Designing a nanobody against a bacterial thiamine biosynthesis protein

The target is a small bacterial protein involved in making thiamine. Its sequence is: MRAIVVNGRAMPIPGGGCVADLVEALGHTGKRIAVELNGDIVPRGRYRDVALNAGDHIEIVIAVGGG

The site spans several strands, the end of a helix and neighbouring loops, with both nonpolar and charged side chains. The binder is a nanobody of 126 residues, which starts as: QVQLVESGGGSVQAGGSLRLSCAASGNISSIIMVGWFRQAPGKEREGVAALDIRRGSAYYADSVKGRFTVSLDNAKNTVYLQMNSLKPEDTALYYCAAWVISDLENSKILVISAYWGQGTQVTVSA

Predicted structure:
Amino acid sequence: MRAIVVNGRAMPIPGGGCVADLVEALGHTGKRIAVELNGDIVPRGRYRDVALNAGDHIEIVIAVGGG
Amino acid sequence: QVQLVESGGGSVQAGGSLRLSCAASGNISSIIMVGWFRQAPGKEREGVAALDIRRGSAYYADSVKGRFTVSLDNAKNTVYLQMNSLKPEDTALYYCAAWVISDLENSKILVISAYWGQGTQVTVSA
């Protein structure tokens, strides 16, 4: 199994292997998040379409406001 | 802090089965993933199986697909690795690991921490 770096910590790529799978594994119900993959914003509507590859750098920030 | 204790390792003949356990304690409500890893002598540590805790989804290395199954017992806070049809090449020290998410000091920063067990030896003889 291959690893990604999420907020500076190496972890395994979650099952399914896309950004949506990572977001679901993180599990903060009711909170909005912003996701960057290798410096590029990933819009929420694209989470299921964007694959994760070994060595990818993901930054995740909790956005305040709006549910 | 999370503590992980593996058990269930041992010696078995090829074709046999073993079930490993990884008991978690401490601040376990924030665990998002548990994984099983192994390291054979002279080789790098490799991932074997992982379980997304929130989704209940499991995934496996190609070398163990169809033979190994990861599962969770929520009542016991224990993750299992059922290993069937064992082969000599499955011989290794098996570790469990957990990834924990937390909010650090303000609500906009997520921190991911990794915790590892001590390992349990699996030996498969021909």

Residues are numbered sequentially along each chain, without an antibody numbering scheme. All structures and binding effects here are computed, and none is measured. Each variant is made from the best design so far, called the incumbent, and compared with it. Replacements are always in the binder.

1. Problem: What does lysine in place of Trp99, in CDR3, do? Solution: Predicted binding is greatly reduced, and the starting design remains the incumbent. Trp99 lies against the target's Met11 and Pro12 and hydrogen-bonds to its Ala10 backbone. With lysine, the complex cannot be modelled reliably. A flexible, charged chain is probably a poor substitute for a broad ring on this nonpolar surface.

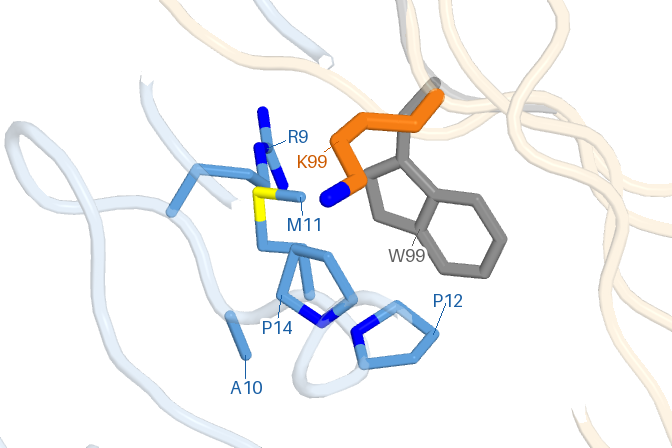
Lysine in place of Trp99, laid onto the earlier pose near target Ala10, Met11 and Pro12, with the old side chain gray, the new one orange and target residues blue. Each close-up shows one of several predicted models, with close polar atoms joined by dashes; a bond that most other predictions lack is treated as absent in the text.

2. Problem: How does a variant fare with tryptophan in place of Met33 (CDR1) and aspartate in place of Ser113 (CDR3)? Solution: Predicted binding is sharply reduced, so both are dropped. Met33 fits against the target's Met11, Pro12 and Pro14, while Ser113 only grazes its Arg9. No dependable pose emerges. Tryptophan may be too bulky here, but either replacement could be responsible.

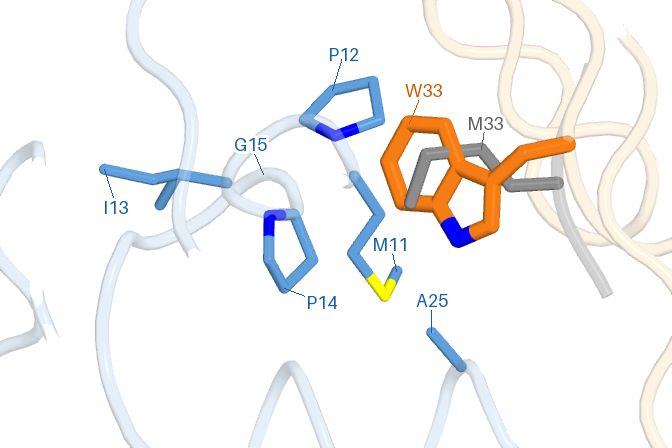
Tryptophan in place of Met33, near target Met11, Pro12 and Pro14.

3. Problem: What follows from phenylalanine in place of Tyr59, in CDR2? Solution: Predicted binding is improved, giving a new incumbent. Tyrosine reaches the target's Pro14 and Gly15; phenylalanine also meets Met1, Pro12 and Ile13. Losing the hydroxyl seems to let the ring settle across this largely nonpolar patch.

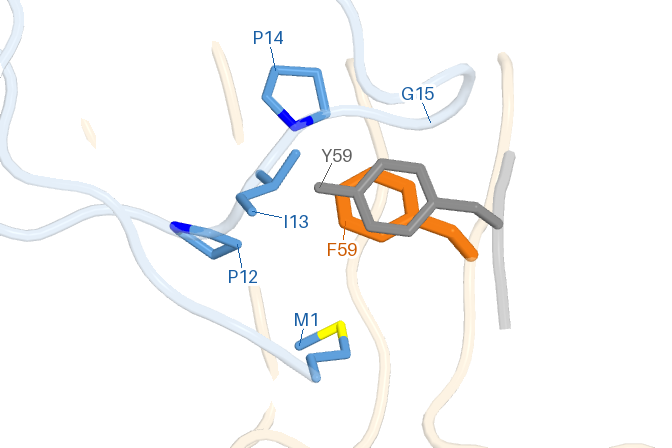
Phenylalanine in place of Tyr59, with target Met1 and Pro12 through Gly15.

4. Problem: What is the effect of asparagine in place of Asp103 and glycine in place of Ala114, both in CDR3? Solution: The incumbent stays, since predicted binding is reduced. Asp103 forms a salt bridge with the target's Lys31 and touches its Ile62, and Ala114 brushes its Arg9. Neither new residue holds a lasting contact. Asparagine gives up the charge without adding nonpolar surface, though glycine may share the blame.

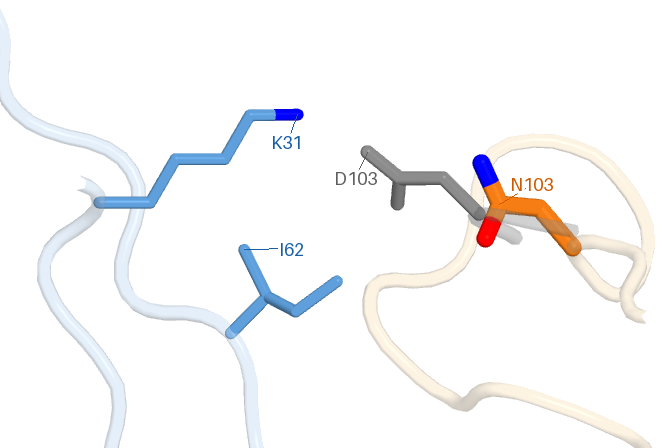
Asparagine in place of Asp103, near target Lys31 and Ile62.

5. Problem: In CDR3, what comes of arginine in place of Lys108 and glycine in place of Ser113? Solution: Predicted binding is improved, and both are carried forward. Arg108 keeps lysine's backbone pairing with the target's Ile62, adds a side-chain hydrogen bond to that backbone, and rests against Ile62 and Val64. Gly113, like serine, skims target Arg9, and binder Asp103 loses touch with Ile62. Arginine's extra bond may help, but its share is not isolated.

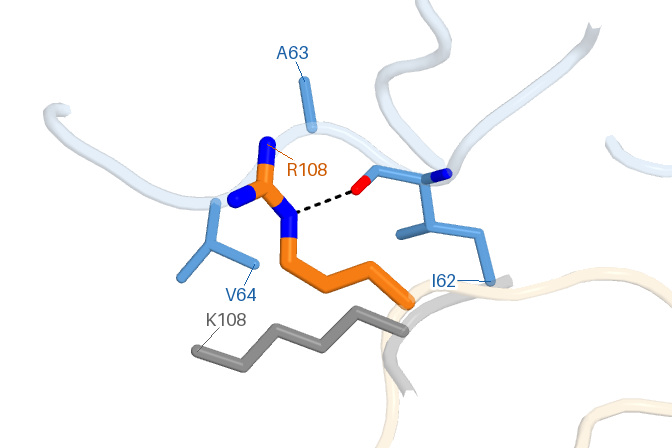
Arginine in place of Lys108, beside target Ile62, Ala63 and Val64.

6. Problem: How does valine in place of Asp52, in CDR2, compare? Solution: This variant becomes the incumbent, with improved predicted binding. Both residues sit against the target's Ala25, whose methyl group plausibly suits valine better than a charged carboxylate. The gain comes even though binder Arg55 loses its salt bridge to target Asp21 and its hydrogen bond to the Gly15 backbone.

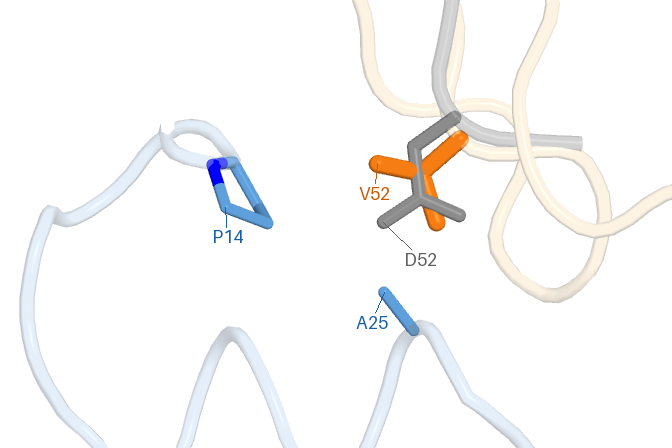
Valine in place of Asp52, near target Pro14 and Ala25.

7. Problem: What happens with valine in place of Asp103 and isoleucine in place of Leu110, in CDR3? Solution: Predicted binding is improved, and the incumbent takes both. Val103 trades the salt bridge with target Lys31 for contact with Ile62. Ile110 keeps leucine's backbone hydrogen bond to target Asn7 and its contact with Ile62, while exchanging His28 for Ile60 and Val61. Binder Arg108 loses its backbone pairing with Ile62. A better nonpolar fit may outweigh the losses, though neither replacement can be credited alone.

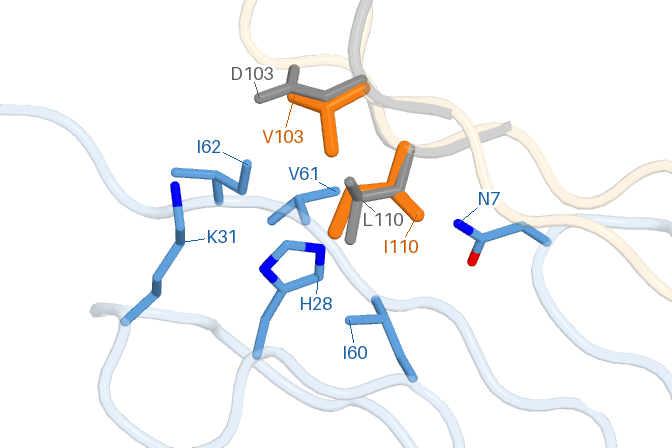
Isoleucine in place of Leu110 and valine in place of Asp103, near target Asn7, Lys31, Ile60 and Ile62.

8. Problem: What do tyrosine in place of Ile110 and leucine in place of Gly113 do together? Solution: Predicted binding is greatly reduced, and neither is kept. Tyr110 lies against the target's Asn7 and Arg9, abandoning Ile60 through Ile62 and the backbone bond to Asn7. Leu113 finds no consistent partner. The pose shifts: binder Ser107 and Arg108 gain polar contacts, but Met33 leaves target Met11 and Pro14, and Trp99 loses its bond to Ala10. The ring may not fit isoleucine's space.

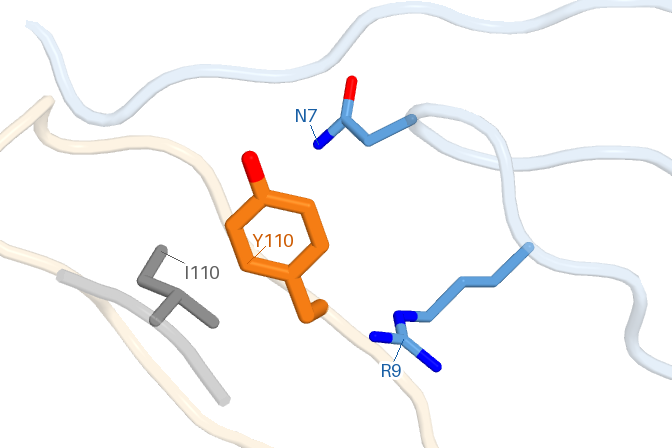
Tyrosine in place of Ile110, near target Asn7 and Arg9, with the old binder laid onto the new pose.

9. Problem: What about histidine in place of Ile110, alone? Solution: Predicted binding is again much reduced, leaving the incumbent in place. His110 loses isoleucine's contacts and merely brushes target Arg9. Its binder neighbours gain polar contacts, but Arg108 leaves the target's Ile62 and Val64, and Ile112 leaves its Val6. Together with tyrosine, this suggests that polar rings fit position 110 poorly.

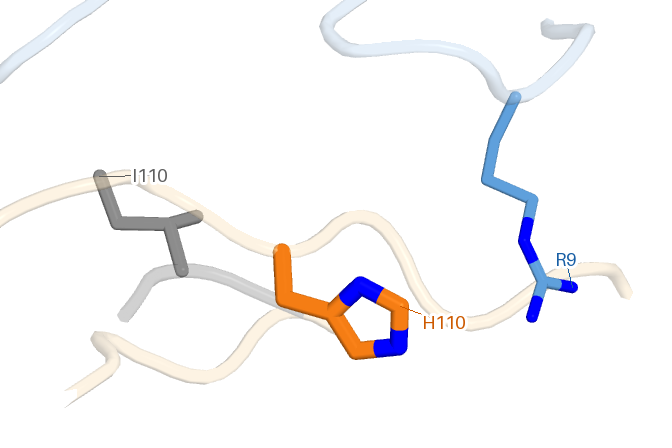
Histidine in place of Ile110, near target Arg9, with the old binder laid onto the new pose.

10. Problem: How do tyrosine in place of Phe59 and phenylalanine in place of Val103 fare? Solution: Predicted binding is reduced, so both are set aside. Tyr59 hydrogen-bonds to the target's Gly15 backbone but gives up Met1, Pro12 and Ile13. Phe103 keeps target Ile62 and adds Thr29. Variant 3 points to tyrosine as a likely cause, leaving the effect of Phe103 uncertain.

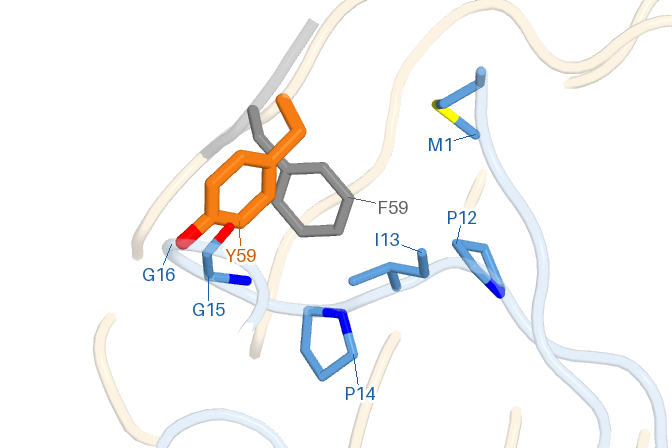
Tyrosine in place of Phe59, with target Met1 and Pro12 through Gly16.

11. Problem: What results from valine in place of Ile32 (CDR1) and glycine in place of Arg108? Solution: Predicted binding is essentially unchanged, and the incumbent stands. Val32 touches target Leu26 just as isoleucine does. Gly108 gives up side-chain contact with the target's Ile62 and Val64 but restores backbone pairing with Ile62. Binder Gly47 also pairs with the target's Met1 backbone, and Val103 reaches its His28. Gains and losses may cancel.

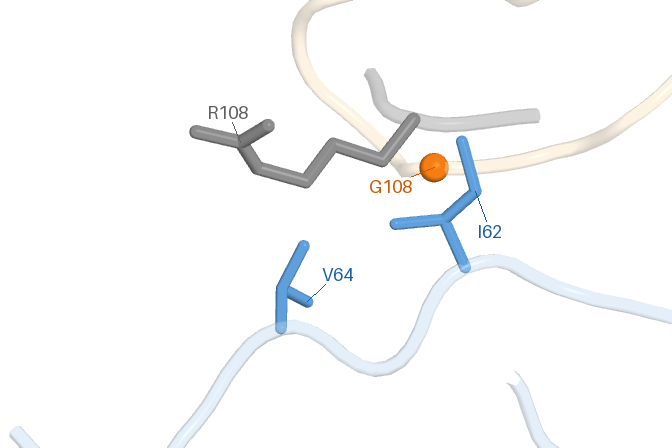
Glycine in place of Arg108, near target Ile62 and Val64.

12. Problem: In CDR3, what is the effect of arginine in place of Ile109 and leucine in place of Ala114? Solution: Predicted binding is improved, and both join the incumbent. Ile109 has no regular partner, and arginine only skims target Ile62. Leu114, like alanine by this stage, rests against target Arg9. Binder Ile110 and Ile112 lose contact with the target's Ile60 and Val6, respectively. The contacts do not explain the gain.

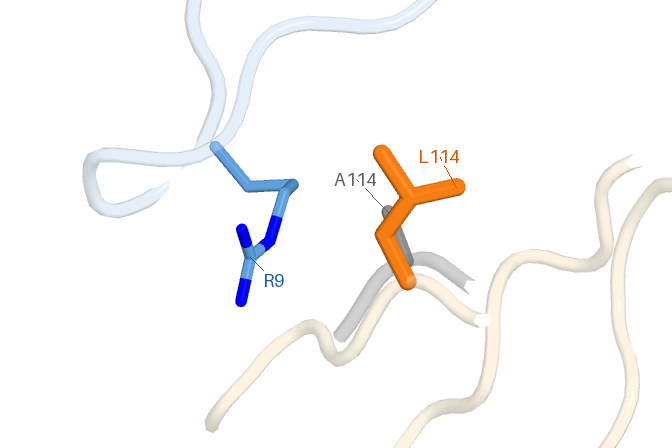
Leucine in place of Ala114, beside target Arg9.

13. Problem: What comes of valine in place of Phe59 and tryptophan in place of Ile112 (CDR3)? Solution: Both are discarded, as predicted binding is greatly reduced. Val59 only grazes the patch that phenylalanine covers. Trp112 keeps isoleucine's contact and backbone bond with target Arg9, reaches Val6, Met11 and Leu26, and hydrogen-bonds to the Val6 backbone. Binder Met33, however, loses Met11. Valine may be too small, tryptophan may crowd its neighbours, or both.

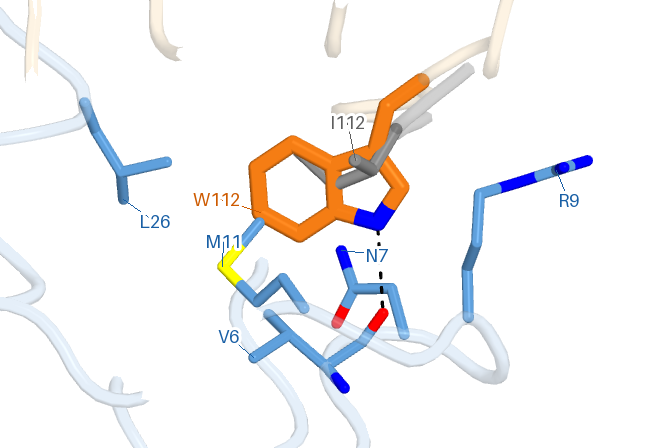
Tryptophan in place of Ile112, among target Val6, Arg9, Met11 and Leu26.

14. Problem: How does serine in place of Ile110 compare? Solution: Predicted binding is reduced, and isoleucine stays. Serine retains the backbone bond to target Asn7 and hydrogen-bonds to His28, but loses Ile62. Binder Arg108 regains backbone pairing with Ile62, and Arg109 forms a salt bridge with target Glu59. These polar gains apparently cannot replace an aliphatic side chain here.

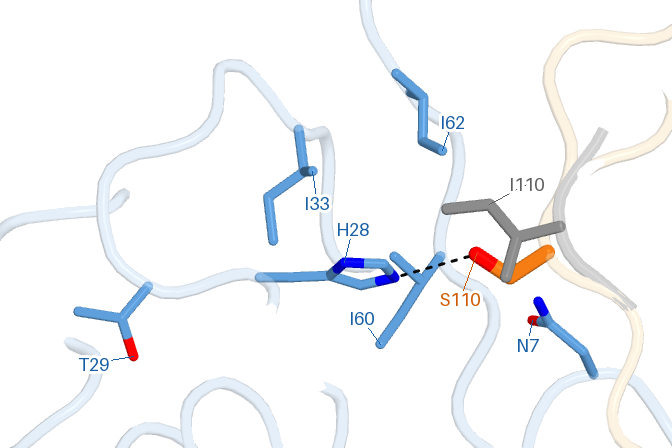
Serine in place of Ile110, near target Asn7, His28 and Ile62.

15. Problem: What does proline in place of Gly113 do? Solution: Predicted binding is about the same, so glycine remains. Either residue makes only glancing contact with target Arg9. Binder Ile112 regains the target's Val6, while Val103 loses its Thr29. Position 113 seems to contribute little directly.

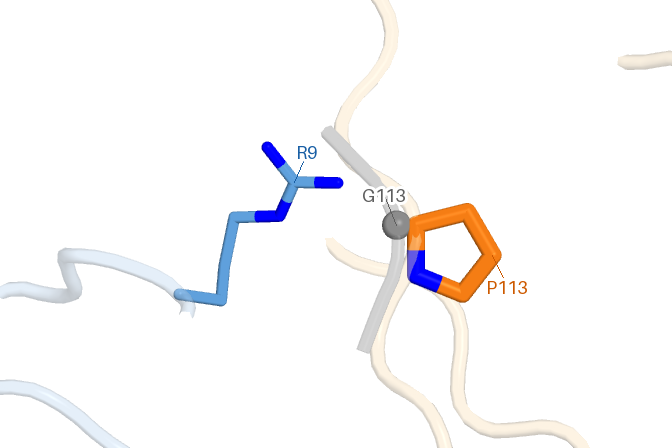
Proline in place of Gly113, near target Arg9.

16. Problem: What follows from aspartate in place of Ile112? Solution: Predicted binding is severely reduced, and the incumbent holds. Ile112 lies along the target's Arg9 and hydrogen-bonds to it through the backbone; with aspartate, no trustworthy pose is found. Despite arginine's opposite charge, aspartate probably suffers from the nonpolar surroundings of target Val6 and Leu26.

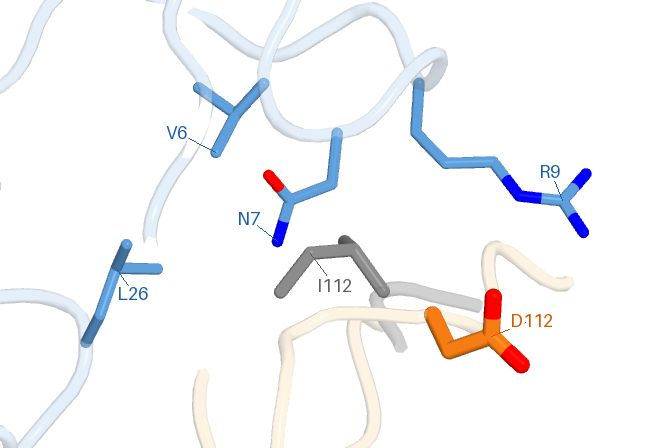
Aspartate in place of Ile112, near target Val6, Asn7, Arg9 and Leu26.

The best design overall is variant 12, which carries Val52, Phe59, Val103, Arg108, Arg109, Ile110, Gly113 and Leu114. Its interface is modelled with confidence, and its predicted binding is greatly improved over the start. Its sequence is: QVQLVESGGGSVQAGGSLRLSCAASGNISSIIMVGWFRQAPGKEREGVAALVIRRGSAFYADSVKGRFTVSLDNAKNTVYLQMNSLKPEDTALYYCAAWVISVLENSRRIVIGLYWGQGTQVTVSA

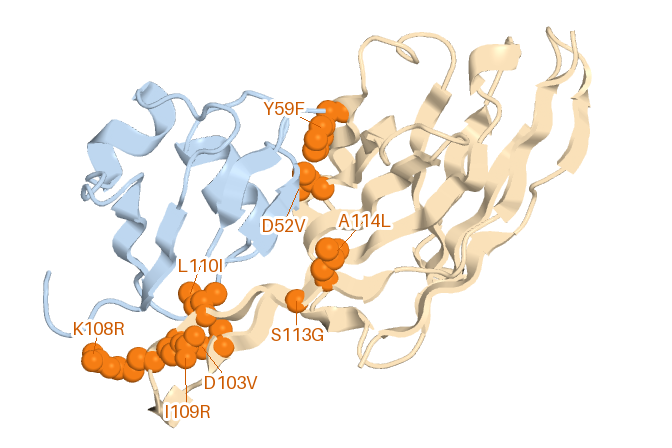
The whole final complex, with the target pale blue, the binder pale orange and side chains that differ from the start as orange spheres.

For this target, the predictions favor broad nonpolar contact, supported by backbone hydrogen bonds. Binder Trp99, Met33 and Phe59 cover the target's stretch from Met11 to Gly15, and phenylalanine is preferred to tyrosine at 59. Valine suits position 52, opposite target Ala25, while binder Ile32 and Ile101 meet Leu26. Positions 110 and 112 do best with branched aliphatic side chains, their backbones bonded to target Asn7 and Arg9. Binder Arg55 and Glu105 supply salt bridges to target Glu24 and Lys31, though neither is varied. Positions 32, 108 and 113 appear more tolerant.

The predictions argue against lysine at 99, aspartate at 112, and polar rings or serine at 110. Tryptophan at 33 or 112 and valine at 59 are suspect, but appear only alongside other replacements. Extra hydrogen bonds and salt bridges do not reliably make up for lost nonpolar fit.